Designing a minibinder for a monothiol glutaredoxin

The starting design is a 90-residue minibinder that rests mainly by its fourth helix against the target, a putative monothiol glutaredoxin from Metakinetoplastina.

Target sequence: MLRRIFASSPAFLRCTLPNRAPDQVKPELAAAIRRIIAEDRIVIFLTGTPQEPRCGFTVKMVDMMHQLGVKYSFYNILEDDEVCEGLKIYSDWPTYPQLYIDGDLVGGYDVCKGMLLSGQLTKLLKEKDLL

Starting design: MIRRFLKLIARLFKELFKNAPEKVLEFFRKMEDIAENPDKDKKEALIELVEDFAIYIFATAENKKMSAEDKKIYRKMLKAYDLMMQELEQ

Along helix 4, the binder's L78, K79 and D82 gather around the target's W93, while Q86 and E89 reach the target's F57 and K60, respectively. From helix 3, the binder's F58 lies against the target's G114. All structures and outcomes here come from computation, not experiment. Every substitution is made in the binder, and each trial builds on the best design so far, called the reference.

Trial 1. E62Y replaces a helix 3 glutamate that has no lasting contact with the target. Does the variant bind more tightly than the reference? Prediction: No, far less tightly. It finds no reliable docking position, and the contacts do not explain why.

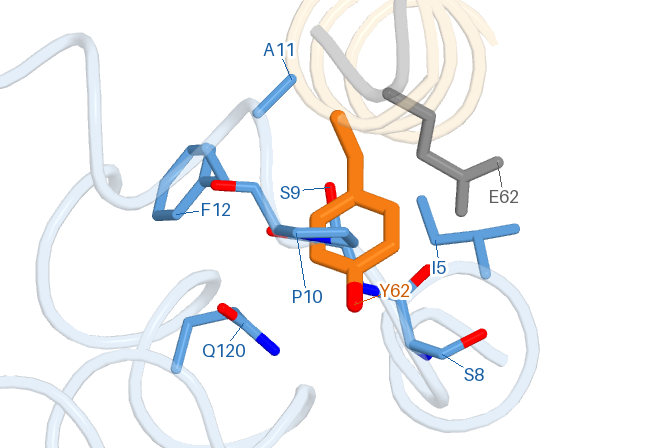
E62Y laid onto the reference pose near target P10, F12 and Q120, with the old side chain gray, the new one orange and target residues blue. In every panel, a dashed line is a polar contact in that particular model; the text counts only contacts that most of the models share.

Trial 2. Y74F removes the hydroxyl from a helix 4 tyrosine that makes no consistent target contact. How does the variant fare against the reference? Prediction: It fares better, and Y74F is kept. F74 only grazes target C15, but the binder shifts, bringing I55 against target L117 and S118, and E62 against target Q120. The gain may come from this closer engagement of helix 3.

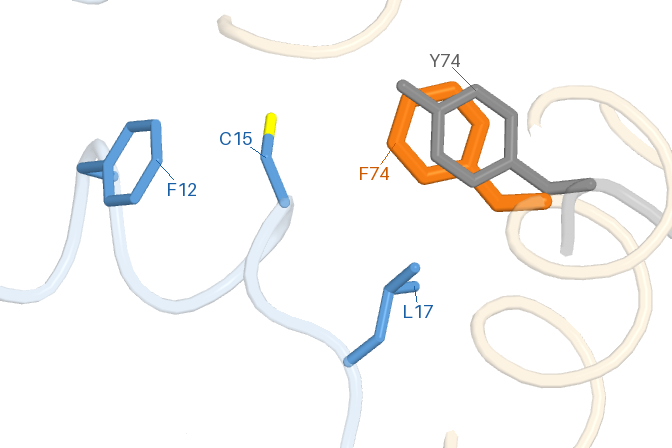
Y74F with target F12, C15 and L17.

Trial 3. E51N and F58H alter helix 3, where E51 forms a salt bridge with target K113 and F58 lies against target G114 and M115. Is the pair affinity-enhancing, affinity-reducing or neutral? Prediction: Strongly affinity-reducing, with no dependable bound arrangement. Losing the charge pair or making the ring more polar could each be responsible.

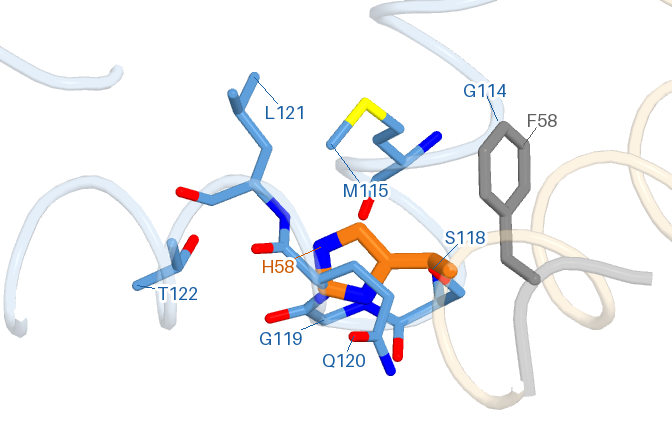
F58H laid onto the reference pose near target G114, M115 and S118.

Trial 4. K65F puts an aromatic ring in place of a loop lysine that just brushes target R14. In which direction does it push binding? Prediction: Sharply downward. The binder has no clear placement, a result that so faint a contact does not account for.

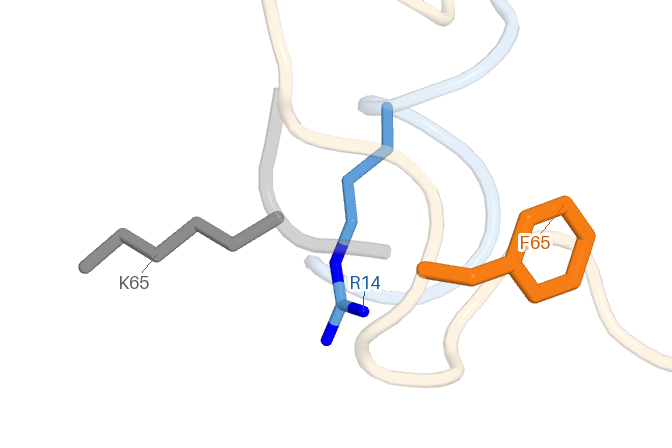
K65F laid onto the reference pose beside target R14.

Trial 5. N63A changes a helix 3 residue with no stable target contact, and L78K replaces a helix 4 leucine nestled against target W93 and V111. Does the variant bind more tightly? Prediction: No, much less tightly, and no convincing complex forms. Burying a charge in a hydrophobic patch is a likely cause, although N63A may contribute.

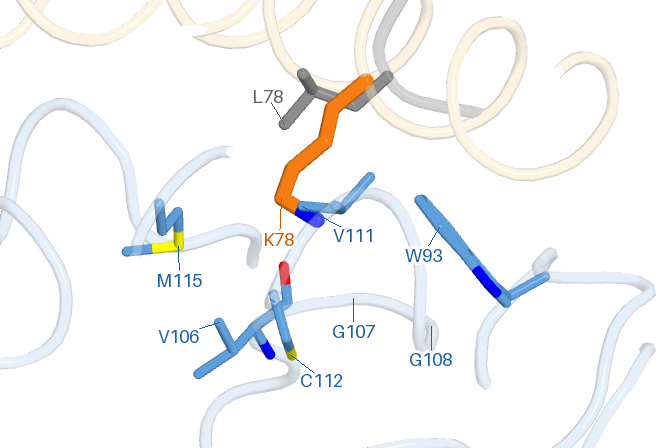
L78K laid onto the reference pose near target W93, V111 and M115.

Trial 6. I55Y enlarges a helix 3 residue touching target L117 and S118. With it, K79F replaces a helix 4 lysine that pairs with target D92 and lies along W93 and P94. How does this variant fare? Prediction: Far worse, with its placement uncertain. Tyrosine may crowd the target helix, and phenylalanine cannot preserve the salt bridge.

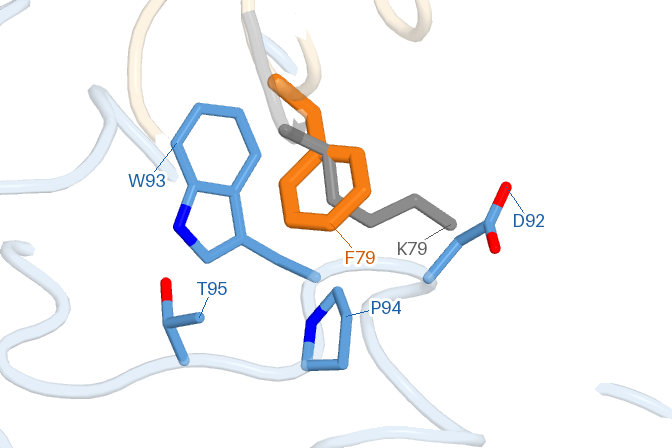
K79F with target D92, W93, P94 and T95.

Trial 7. K64L replaces a loop lysine whose backbone hydrogen-bonds to target R14. Does it enhance affinity, reduce it or leave it alone? Prediction: It enhances affinity, and K64L joins the reference. L64 has no lasting target contact. The binder shifts, Y81 leaves target V111, and E51 approaches the similarly charged target D110. None of these changes readily explains the gain.

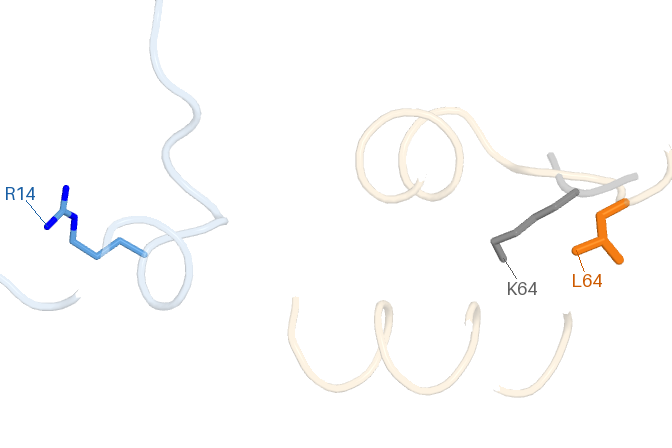
K64L with target R14.

Trial 8. D82Q changes a helix 4 aspartate tucked against target W93, G108 and V111. It hydrogen-bonds to target T95 and the backbone of D110 and V111, though it sits near the negative charge of D110. Which way does binding move? Prediction: Steeply downward, without a trustworthy pose. A short carboxylate suits backbone NH groups, and that fit probably matters more than relief from charge repulsion.

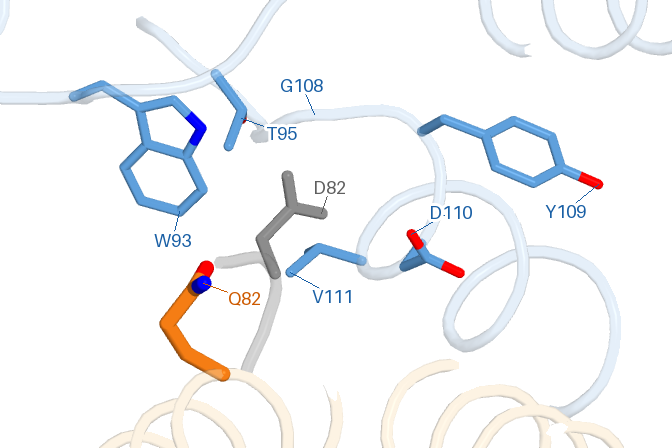
D82Q laid onto the reference pose among target W93, T95, D110 and V111.

Trial 9. F58E and E62H both lie in helix 3. F58 touches target G114 and bonds through its backbone to target Q120, while E62 touches Q120 and forms a salt bridge with target K123. Is binding tighter? Prediction: No, far weaker, and the binder finds no settled position. The pair gives up both a nonpolar surface and a charge pairing, either of which could matter.

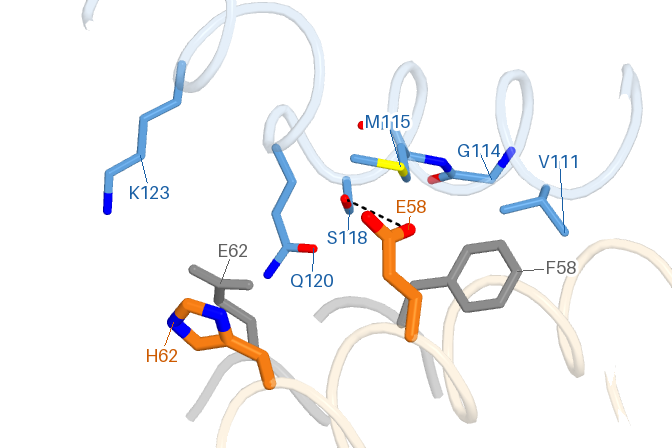
F58E and E62H with target G114, M115, Q120 and K123.

Trial 10. I55L and L78I swap side-chain isomers where helix 3 meets target L117 and S118 and helix 4 meets target V111. How does the variant compare with the reference? Prediction: It fares much worse, with no well-defined complex. Size and hydrophobicity hardly change, so branching probably matters at one or both positions.

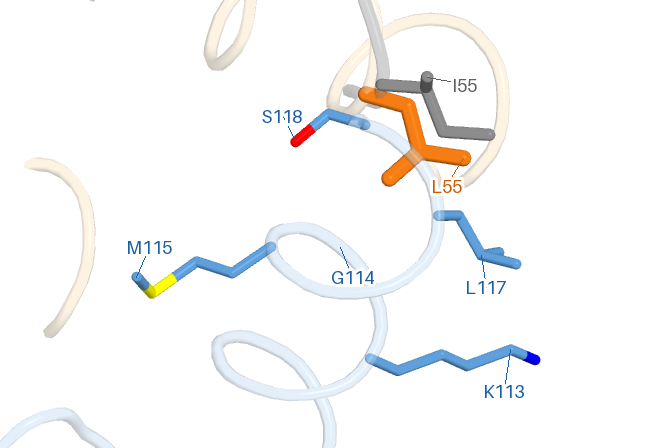
I55L laid onto the reference pose near target G114, L117 and S118.

Trial 11. In helix 4, R75L replaces an arginine resting on target L105, and D82Y replaces the aspartate bonded to target T95, D110 and V111. Is the pair affinity-enhancing, affinity-reducing or neutral? Prediction: Strongly affinity-reducing, with no reliable docking. Tyrosine is probably too bulky for the aspartate's niche, consistent with trial 8, but the effect of R75L cannot be separated.

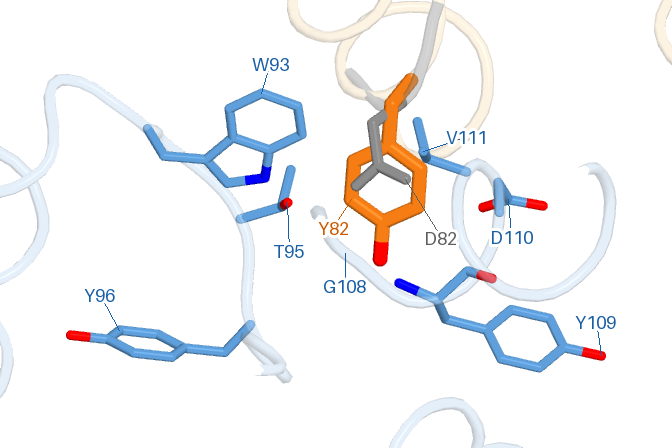
D82Y laid onto the reference pose among target W93, T95, D110 and V111.

Trial 12. F58L trades the helix 3 ring lying on target G114 for a smaller hydrophobic group, at a position whose backbone bonds to target Q120. In which direction does it push binding? Prediction: Far downward. The binder shifts, and L58 meets target F12 instead. Glycine leaves the target's helical backbone exposed, and a flat ring may cover it better than leucine can.

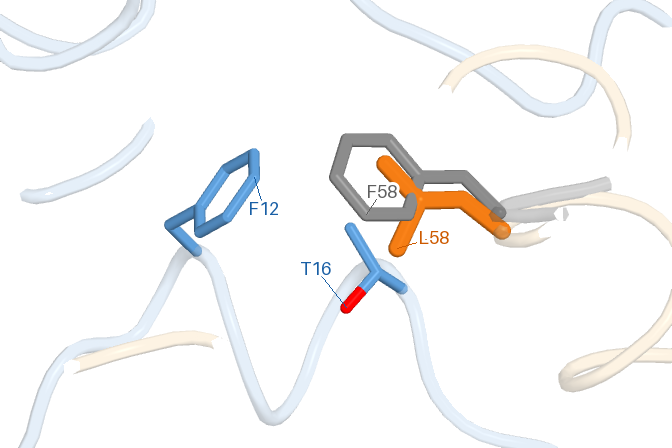
F58L, with the old binder laid onto the new pose, near target F12 and T16.

Trial 13. A59K lengthens a helix 3 residue that skims target S118 and Q120. E89Q neutralizes a helix 4 glutamate lying against target F57 and near the acidic D110. Does the variant bind more tightly? Prediction: Yes, more tightly, and both substitutions are kept. K59 rests on target S118, while Q89 retains target F57 and hydrogen-bonds to K60 and D110. Replacing repulsion with a hydrogen bond plausibly helps, as may the added packing.

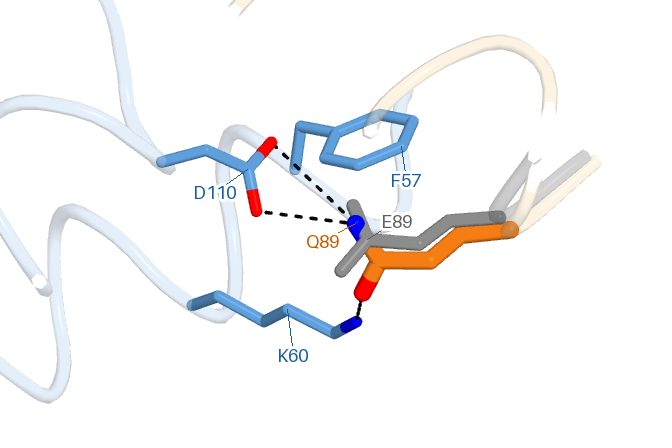
E89Q with target F57, K60 and D110.

Trial 14. E62D shortens the helix 3 glutamate that hydrogen-bonds to target Q120 and pairs with K123. D82Q again replaces the helix 4 aspartate bonded to target T95, D110 and V111. How does the variant fare? Prediction: Far worse, with no credible bound position. D82Q alone has the same effect in trial 8, so this says little about E62D.

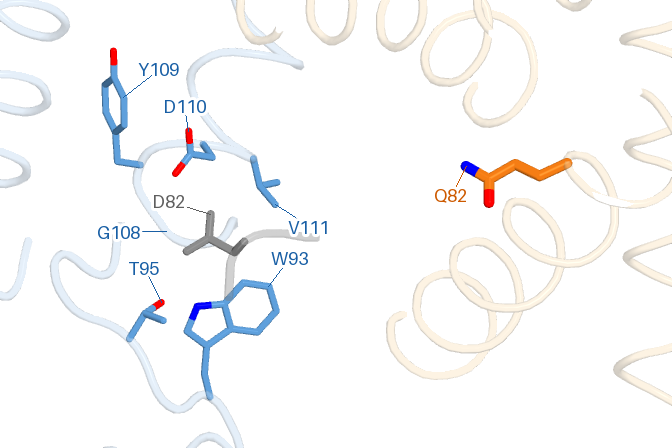
D82Q laid onto the reference pose near target T95, G108, D110 and V111.

Trial 15. K40E reverses a helix 3 charge with no persistent target contact, and L83I reshapes a helix 4 residue touching target P94 and T95. Is the pair affinity-enhancing, affinity-reducing or neutral? Prediction: Affinity-enhancing, and both carry forward. I83 keeps only target P94, while F58 regains target M115 and Y81 regains target V111. A subtle repacking may explain the gain, though neither substitution can be credited alone.

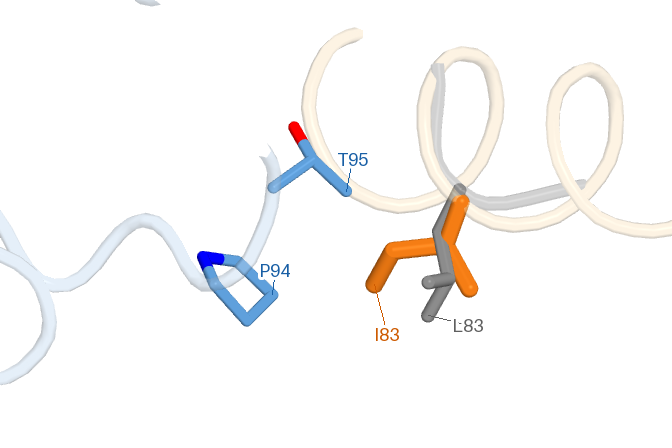
L83I with target P94 and T95.

Trial 16. F58Y adds a hydroxyl to the helix 3 ring on target G114 and M115. K79V shortens the helix 4 residue that pairs with target D92 and lies along W93 and P94. Which way does binding move? Prediction: Sharply downward. Both positions keep their packing, and Y58 adds hydrogen bonds to the backbone of target V111 and, through its own backbone, to target Q120. The lost salt bridge, or the cost of burying a hydroxyl, may outweigh these additions.

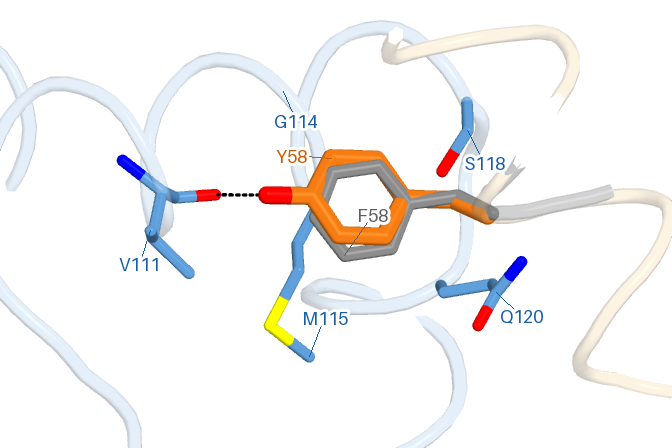
F58Y, with the old binder laid onto the new pose, near target V111, G114, M115 and Q120.

Trial 17. E62D shortens the helix 3 acid that engages target Q120 and K123, and L64K restores lysine at a loop position with no regular target contact. Does the variant bind more tightly? Prediction: Yes, more tightly, and both are kept. D62 loses the hydrogen bond to target Q120 but still touches it and pairs with K123, while K64 gains no lasting contact. Since the opposite change at 64 helps in trial 7, the shorter acid may be responsible, but the contacts do not settle this.

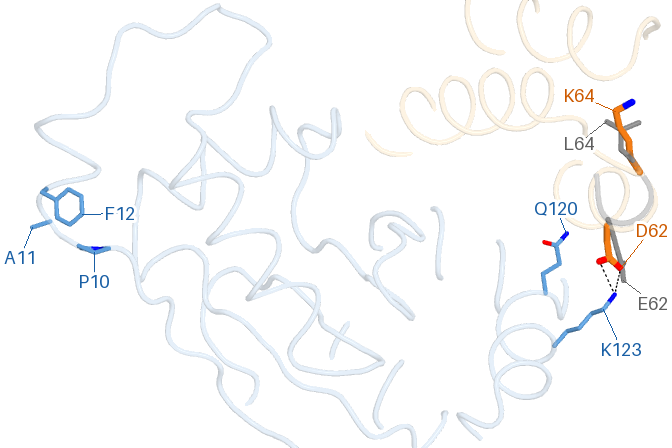
E62D and L64K with target P10, A11, F12, Q120 and K123.

The best design carries K40E, A59K, E62D, Y74F, L83I and E89Q. It is predicted to bind far better than the starting design, and its interface is modelled with confidence.

Final design: MIRRFLKLIARLFKELFKNAPEKVLEFFRKMEDIAENPDEDKKEALIELVEDFAIYIFKTADNKKMSAEDKKIFRKMLKAYDIMMQELQQ

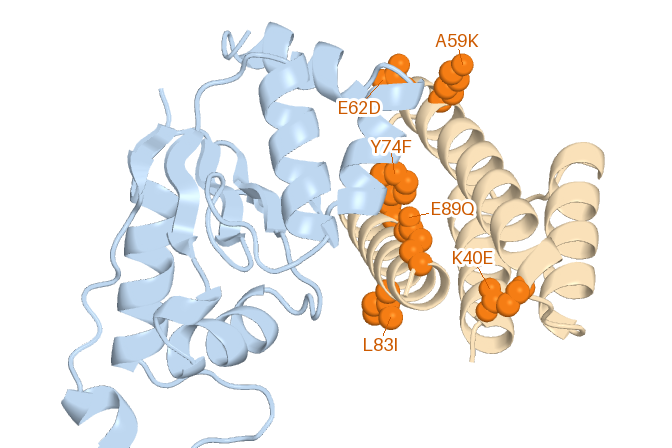
The final complex, with the target pale blue, the binder pale orange and side chains that differ from the start as orange spheres.

What does this target want from a binder? On helix 4, the predictions favor an aspartate at 82, bonded to target T95 and the backbone of D110 and V111. Around it, they favor leucine at 78 against target W93 and V111, and lysine at 79 paired with target D92. Phenylalanine is preferred to tyrosine at 74. The best design also places isoleucine at 83 on target P94 and a neutral amide at 89 between target K60 and D110, though each arrives with another substitution.

On helix 3, the predictions favor phenylalanine at 58 over target G114 and M115, isoleucine at 55 against target L117 and S118, and an acid at 62 facing target K123. They argue most directly against glutamine at 82, leucine at 58, tyrosine at 62 and phenylalanine at loop position 65. Paired substitutions also suggest avoiding a charge at 58 or 78, altered branching at 55 or 78, and the loss of the salt bridges made by binder E51 and K79.